# Side-chain swaps in a minibinder against a DUF1491 protein

The binder covers a largely hydrophobic surface of the DUF1491 family protein from Parvularcula bermudensis, spanning several strands and a helix near the C-terminus. The 66-residue minibinder meets it mainly with two helices and a strand.

Target sequence: MTSLKRIVEARGDFFTIVKQGHPEAGVIHVIVGHRGAWTLISEGAGGWVLRLETTARDEIDRTLEREARFDPDHWAIEIEGRLSLDDLAAMI

Starting binder: RVVIPLDDFRAIVHAIVAARTGQPASPEDERRVRAILERLKSEFPGKRLFRFYFEGDNVVIEPEDN

Folding the sequences together gives this model.
């Protein structure tokens, strides 16, 4: 009940699931859009790594397509560079 | 403005994944997200919407509607 309500209430207004991965094992990649630029951040062995920053969205897409060949379980999440207090509160 | 390490931003991302898969956030992730939430409330009372961007290995969070 609570978990289902949290999913519905989170709504996803500030993020989009670009590729759904494995809930327990998937490596997470994040795409952030800000002022006409795209930033790709990925999980790595020692923490999160800023992989690239570009104005060419297809460079991001090609990078993630290559990753999917080697890790089909990964997540890709796009975030608009915005945060809402209500959305943050709903996720906890 | 509030500045957090990139690794602390991770807790927000993991909470998103947990919510989408019908799982509660881990206690560690919940704690970090709550700390960020309380910092924003304390630093910017009455503000609900924030923007963020990256500076090196840090994430900067500031109110969107100043």

All structures and binding changes here are computed, not measured. Each candidate is built on and compared with the incumbent, the best design so far, and its swaps carry forward only if it takes over. Target residues are labelled as such; all others are the binder's.

## R20K, E30A

Q: What do R20K in helix 1 and E30A in helix 2 do?

A: Predicted binding is about unchanged. K20 keeps arginine's contact with target I17 and adds target F15, while A30 still touches target I92. Two contacts elsewhere disappear, perhaps offsetting the addition.

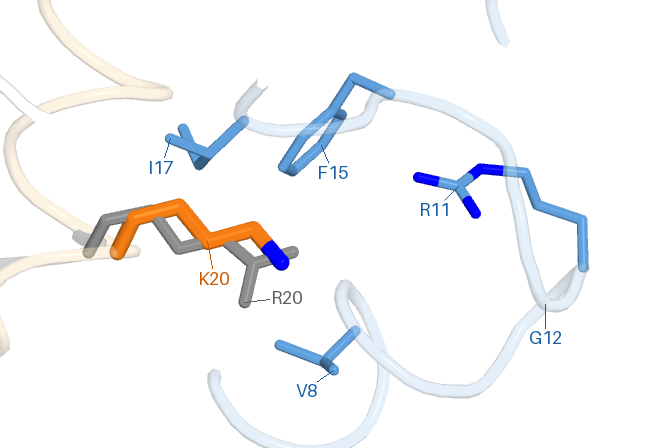
R20K near target F15 and I17, with the old side chain gray, the new one orange and target residues blue. Throughout, dashed lines are the polar contacts of just the one model drawn; the description keeps to bonds found in a majority of the models.

## I12F, I16K, V17W

Q: How does helix 1 take I12F, I16K and V17W?

A: They are predicted to weaken binding greatly, and no reliable pose emerges. In the incumbent, I12 meets target L88, I16 meets target F14, F15 and M91, and V17 meets target I28 and W75. A charge and two larger rings may fit this nonpolar surface poorly.

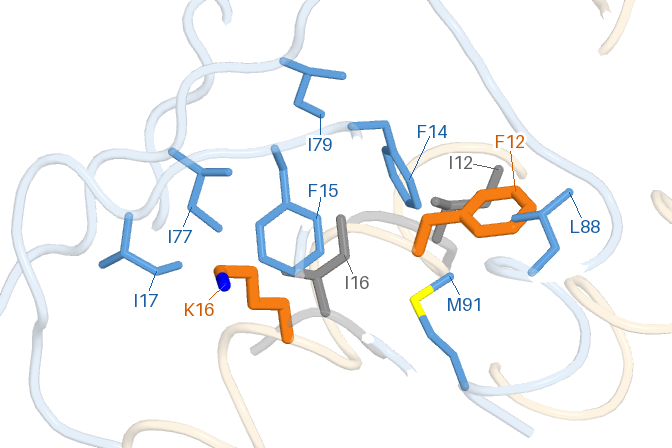
I16K and I12F, overlaid on the earlier pose, near target F14, F15, L88 and M91.

## I12R, R34S, L49Y, E64D

Q: What follows from I12R and R34S in the helices, L49Y in strand 2 and E64D near the tail?

A: Affinity is expected to fall. The pose shifts, with position 12 leaving target L88 for target A90, M91 and I92, while S34 loses target I92. Y49 adds target R82, and D64 forms salt bridges with target R35 and R82. These charge pairs may not repay the disturbed hydrophobic packing.

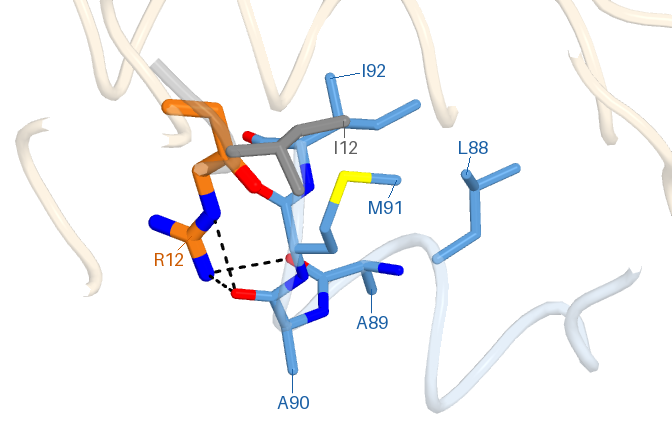
I12R beside target L88, A90, M91 and I92.

## E30L, E64Y

Q: What happens when E30L and E64Y remove two negative charges?

A: Modelled affinity stays level. L30 only grazes target M91 and I92, where glutamate rested against the latter, and Y64 retains target R82. Neither charge seems essential.

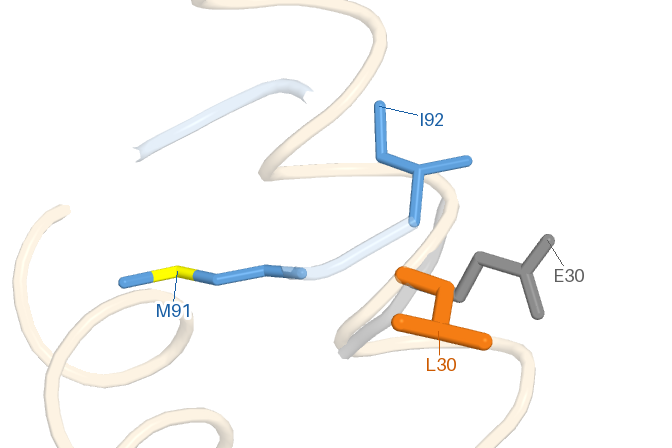
E30L beside target M91 and I92.

## L6F, I16W, R34Y, R48N

Q: How do L6F, I16W and R34Y in the helices fare with the loop swap R48N?

A: There is no clear predicted gain or loss. W16 trades target F14 for target I17 and I77, suggesting room for a large nonpolar group. F6 loses target I41, Y34 keeps target I92, and N48 gives up the salt bridge to target D86.

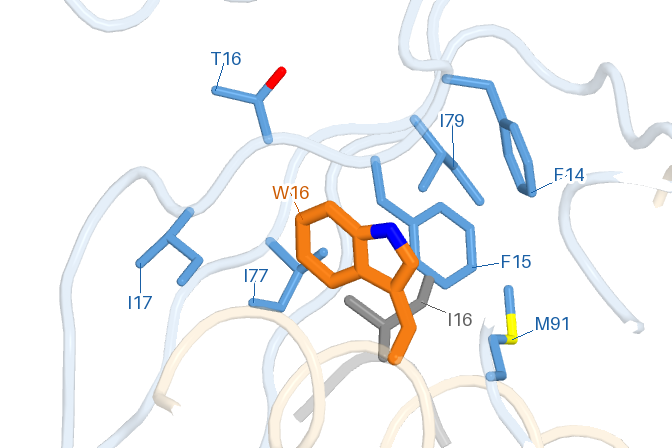
I16W among target F15, I17, I77 and M91.

## G22V, R48Q

Q: Do the loop swaps G22V and R48Q change anything?

A: Binding is expected to stay much the same. Position 22 has no lasting target contact either way. Q48 replaces the salt bridge to target D86 with hydrogen bonds to target S84 and D86, plausibly an even trade.

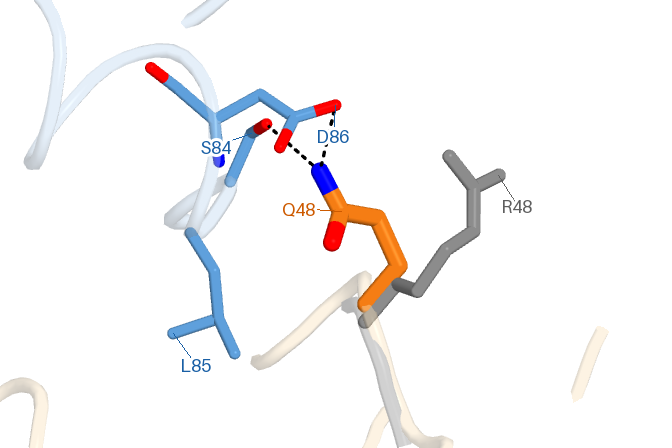
R48Q beside target S84, L85 and D86.

## R10K, R48N, F52L, F54I

Q: What comes of R10K and R48N together with F52L and F54I in strand 2?

A: This candidate is predicted to strengthen binding and becomes the incumbent. L52 sheds the ring's packing against target V32, I79, R82 and L83 but keeps its backbone hydrogen bond to target G81. I54 still meets target V32, T39 and I41, and K10 still meets target W48. N48 exchanges the salt bridge for hydrogen bonds to the backbone of target L85 and D86.

Smaller side chains may let the strand settle more comfortably, and asparagine suits the exposed backbone at the start of a helix. No single swap can be credited, and R48N has already appeared in a neutral candidate.

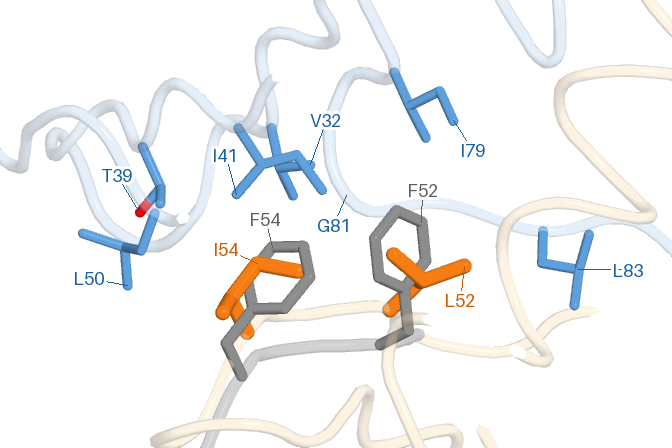
F52L and F54I near target V32, T39, I41 and G81.

## I16M, F44Y, N48R, I54F

Q: What if I16M and F44Y accompany the reversions N48R and I54F?

A: The result is a predicted loss of affinity. M16 loses target I77, F54 loses target T39, and R48 lacks asparagine's extra bonds to the target backbone. Loop position 44 stays off the interface. Any of the lost contacts could contribute.

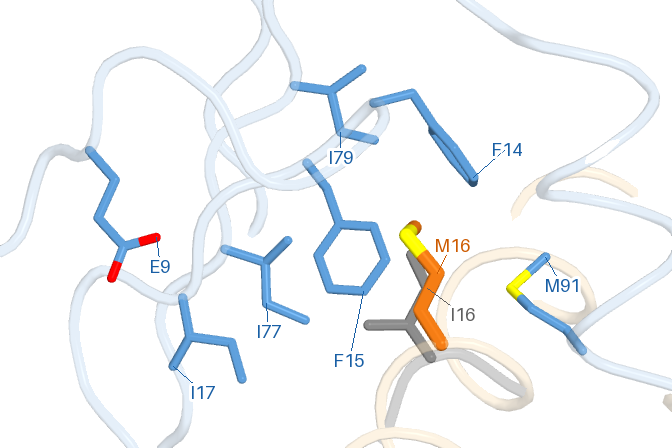
I16M among target F14, F15, I77 and M91.

## L6A, V17I, R20K

Q: How does helix 1 respond to L6A, V17I and R20K?

A: The trio is expected to enhance affinity and is carried forward. L6 only brushes target I41 and W48, whereas A6 hydrogen-bonds to target W48 through its backbone. Binder I17, one carbon larger than valine, adds target I77 to target I28 and W75. K20 leaves target Q20 and W75 for a salt bridge with target D13 and a hydrogen bond to the backbone of target F15. Since R20K with E30A is neutral, any benefit from lysine may depend on its surroundings.

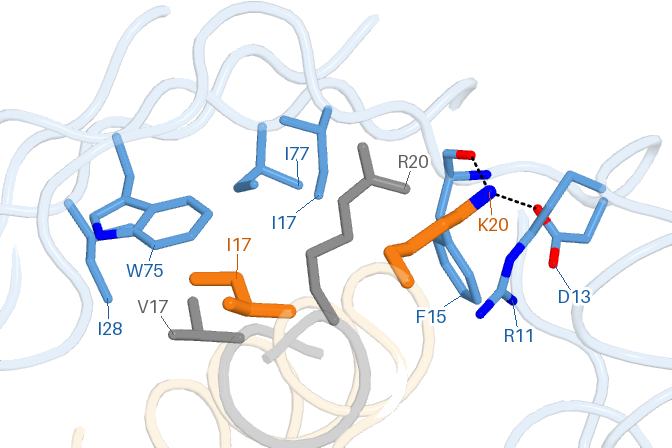
R20K and V17I near target D13, F15, I28, W75 and I77.

## I17W, Y53H

Q: What is the effect of I17W in helix 1 with Y53H in strand 2?

A: A large loss of binding is predicted. The binder adopts a different pose: position 17 leaves target I28, W75 and I77 for target D86 and A89, and position 53 leaves target H34 and just grazes target V8. Tryptophan may be too bulky for the original site, consistent with the V17W candidate.

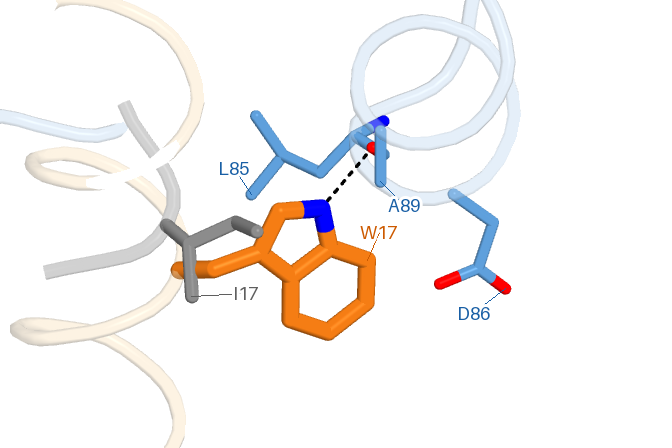
I17W near target L85, D86 and A89, with the old binder overlaid on the new pose.

## K20W, F50I, L52S

Q: Where does K20W lead when joined by F50I and L52S in strand 2?

A: These swaps are expected to reduce affinity sharply. W20 reaches target V8, Q20 and W75 but forfeits lysine's bonds to target D13 and F15. I50 preserves the contacts with target L83 and L85, while small, polar S52 loses target V32. Both keep their backbone bonds, so strand pairing alone appears insufficient.

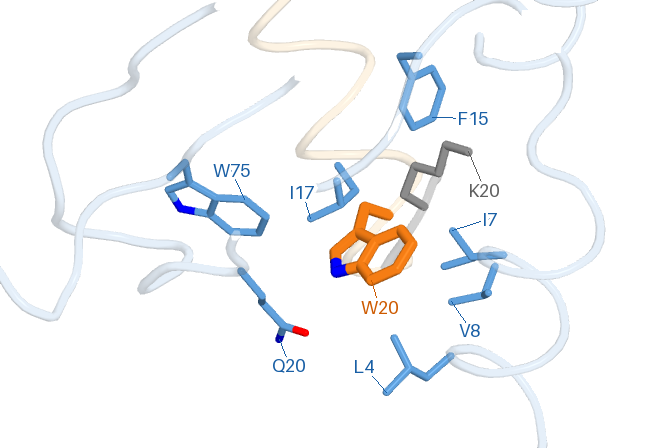
K20W among target V8, I17, Q20 and W75.

## R1S, L40Y

Q: What do R1S at the N-terminus and L40Y in helix 2 bring?

A: They bring a predicted gain in affinity, and both enter the incumbent. Position 1 makes no stable target contact, and Y40 lies against target L85 as leucine does. L52 picks up target R82, but the contacts do not clearly explain the gain.

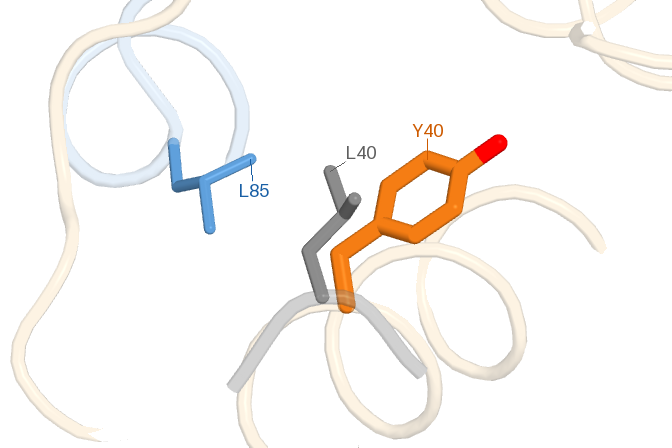
L40Y beside target L85.

## F9Y, Y53A, I54V

Q: How does F9Y in helix 1 combine with Y53A and I54V in strand 2?

A: Computed binding drops steeply, with no dependable pose. The incumbent's F9 sits against target V30, W48 and I79, where an added hydroxyl could lack a partner. The other swaps trim side chains covering target H34 and target V32, T39 and I41, so lost packing is also plausible.

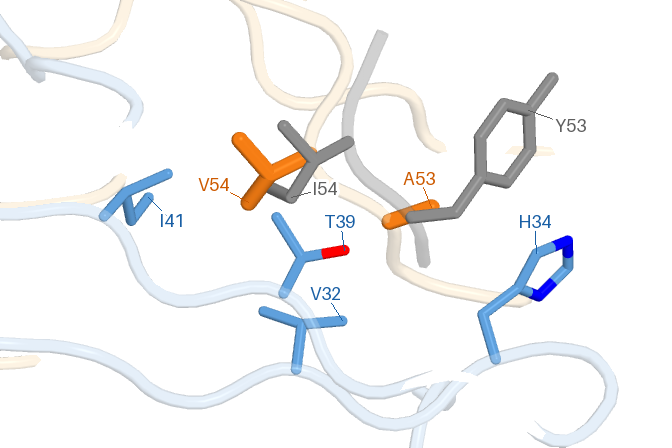
I54V and Y53A, overlaid on the earlier pose, near target V32, H34, T39 and I41.

## F9H, I17D, R34L

Q: What about F9H and I17D in helix 1, plus R34L in helix 2?

A: The set is predicted to weaken binding severely, and the binder cannot be placed with confidence. Histidine and aspartate replace residues facing hydrophobic patches around target V30 and I28. Burying polar groups there is probably costly, though R34L also alters a neighbor of target I92.

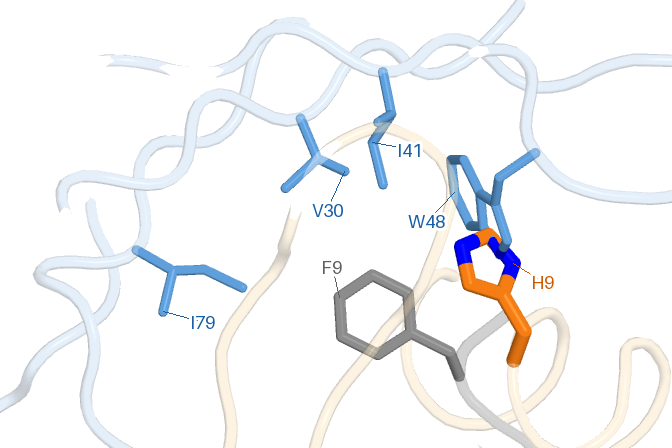
F9H, overlaid on the earlier pose, among target V30, I41, W48 and I79.

## F9E, I12L, I61T

Q: How do F9E and I12L fare alongside I61T in strand 3?

A: Expected affinity is far lower, and the pose is uncertain. A carboxylate in place of the ring against target V30, W48 and I79 is the likeliest cause, though it is not isolated. I12L is a conservative change beside target L88, and I61 only skims target L83.

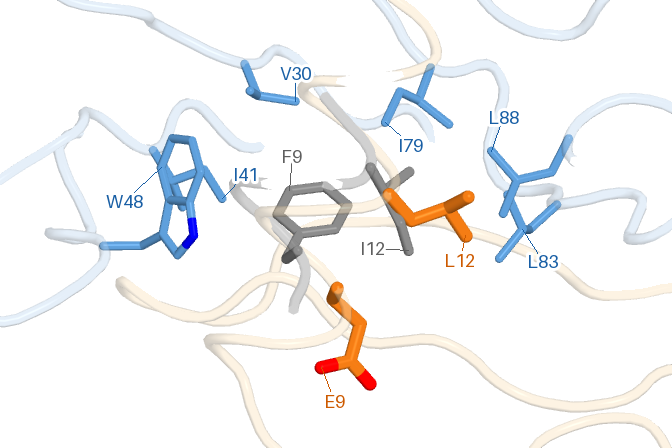
F9E and I12L, overlaid on the earlier pose, near target V30, W48, I79 and L88.

## Y53W, D57F

Q: What results from Y53W in strand 2 and D57F in the following loop?

A: The pair gives a large predicted loss of binding and no trustworthy pose. In the incumbent, Y53 rests on target H34 and D57 hydrogen-bonds to the backbone of target L50. Phenylalanine's side chain cannot make that bond, and tryptophan may crowd the histidine.

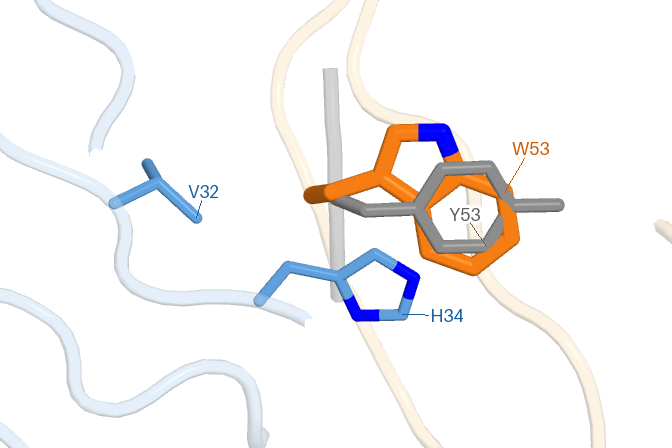
Y53W, overlaid on the earlier pose, beside target V32 and H34.

## N48R, L52F

Q: What happens when N48R and L52F restore two starting residues?

A: They are expected to reduce affinity greatly. R48 keeps only its backbone bond to target L85. F52 gains target I79 but loses target V32, R82 and the backbone bond to target G81, and the pose shifts. The starting design makes that bond with F52, so the ring's fit probably depends on the surrounding swaps.

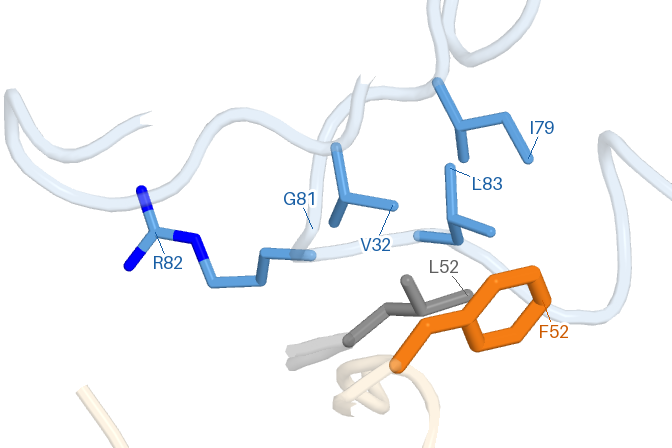
L52F among target V32, I79, G81, R82 and L83.

## The best design and what this target wants

The best design is the incumbent formed by R1S and L40Y, which also carries L6A, R10K, V17I, R20K, R48N, F52L and F54I. It is predicted to bind far more strongly than the start, with a confidently modelled interface.

Final binder: SVVIPADDFKAIVHAIIAAKTGQPASPEDERRVRAILERYKSEFPGKNLFRLYIEGDNVVIEPEDN

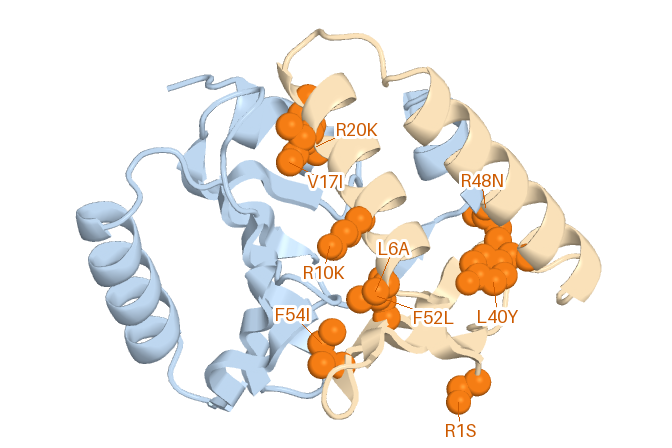
The whole final complex, with the target pale blue, the binder pale orange and side chains that differ from the start as orange spheres.

The predictions favor a hydrophobic face on helix 1: F9 and V13 against target V30 and W48, I12 against target L88, I16 against target F15 and M91, and I17 against target I28, W75 and I77. Beside them, K20 pairs with target D13. On helix 2, V33, L37 and Y40 cover target L85 and L88.

Strand 2 pairs with the backbone of target L83 and G81 through positions 50 and 52. The favored designs have medium-sized aliphatic residues at 52 and 54, tyrosine at 53, and N48 and D57 bonding to the target backbone at either end.

Because swaps come in groups, the cautions are inferences. The predictions argue against polar or charged residues at 9, 12, 16, 17 and 52, tryptophan at 17, replacing Y53 or D57, and restoring R48 together with phenylalanine at 52 or 54.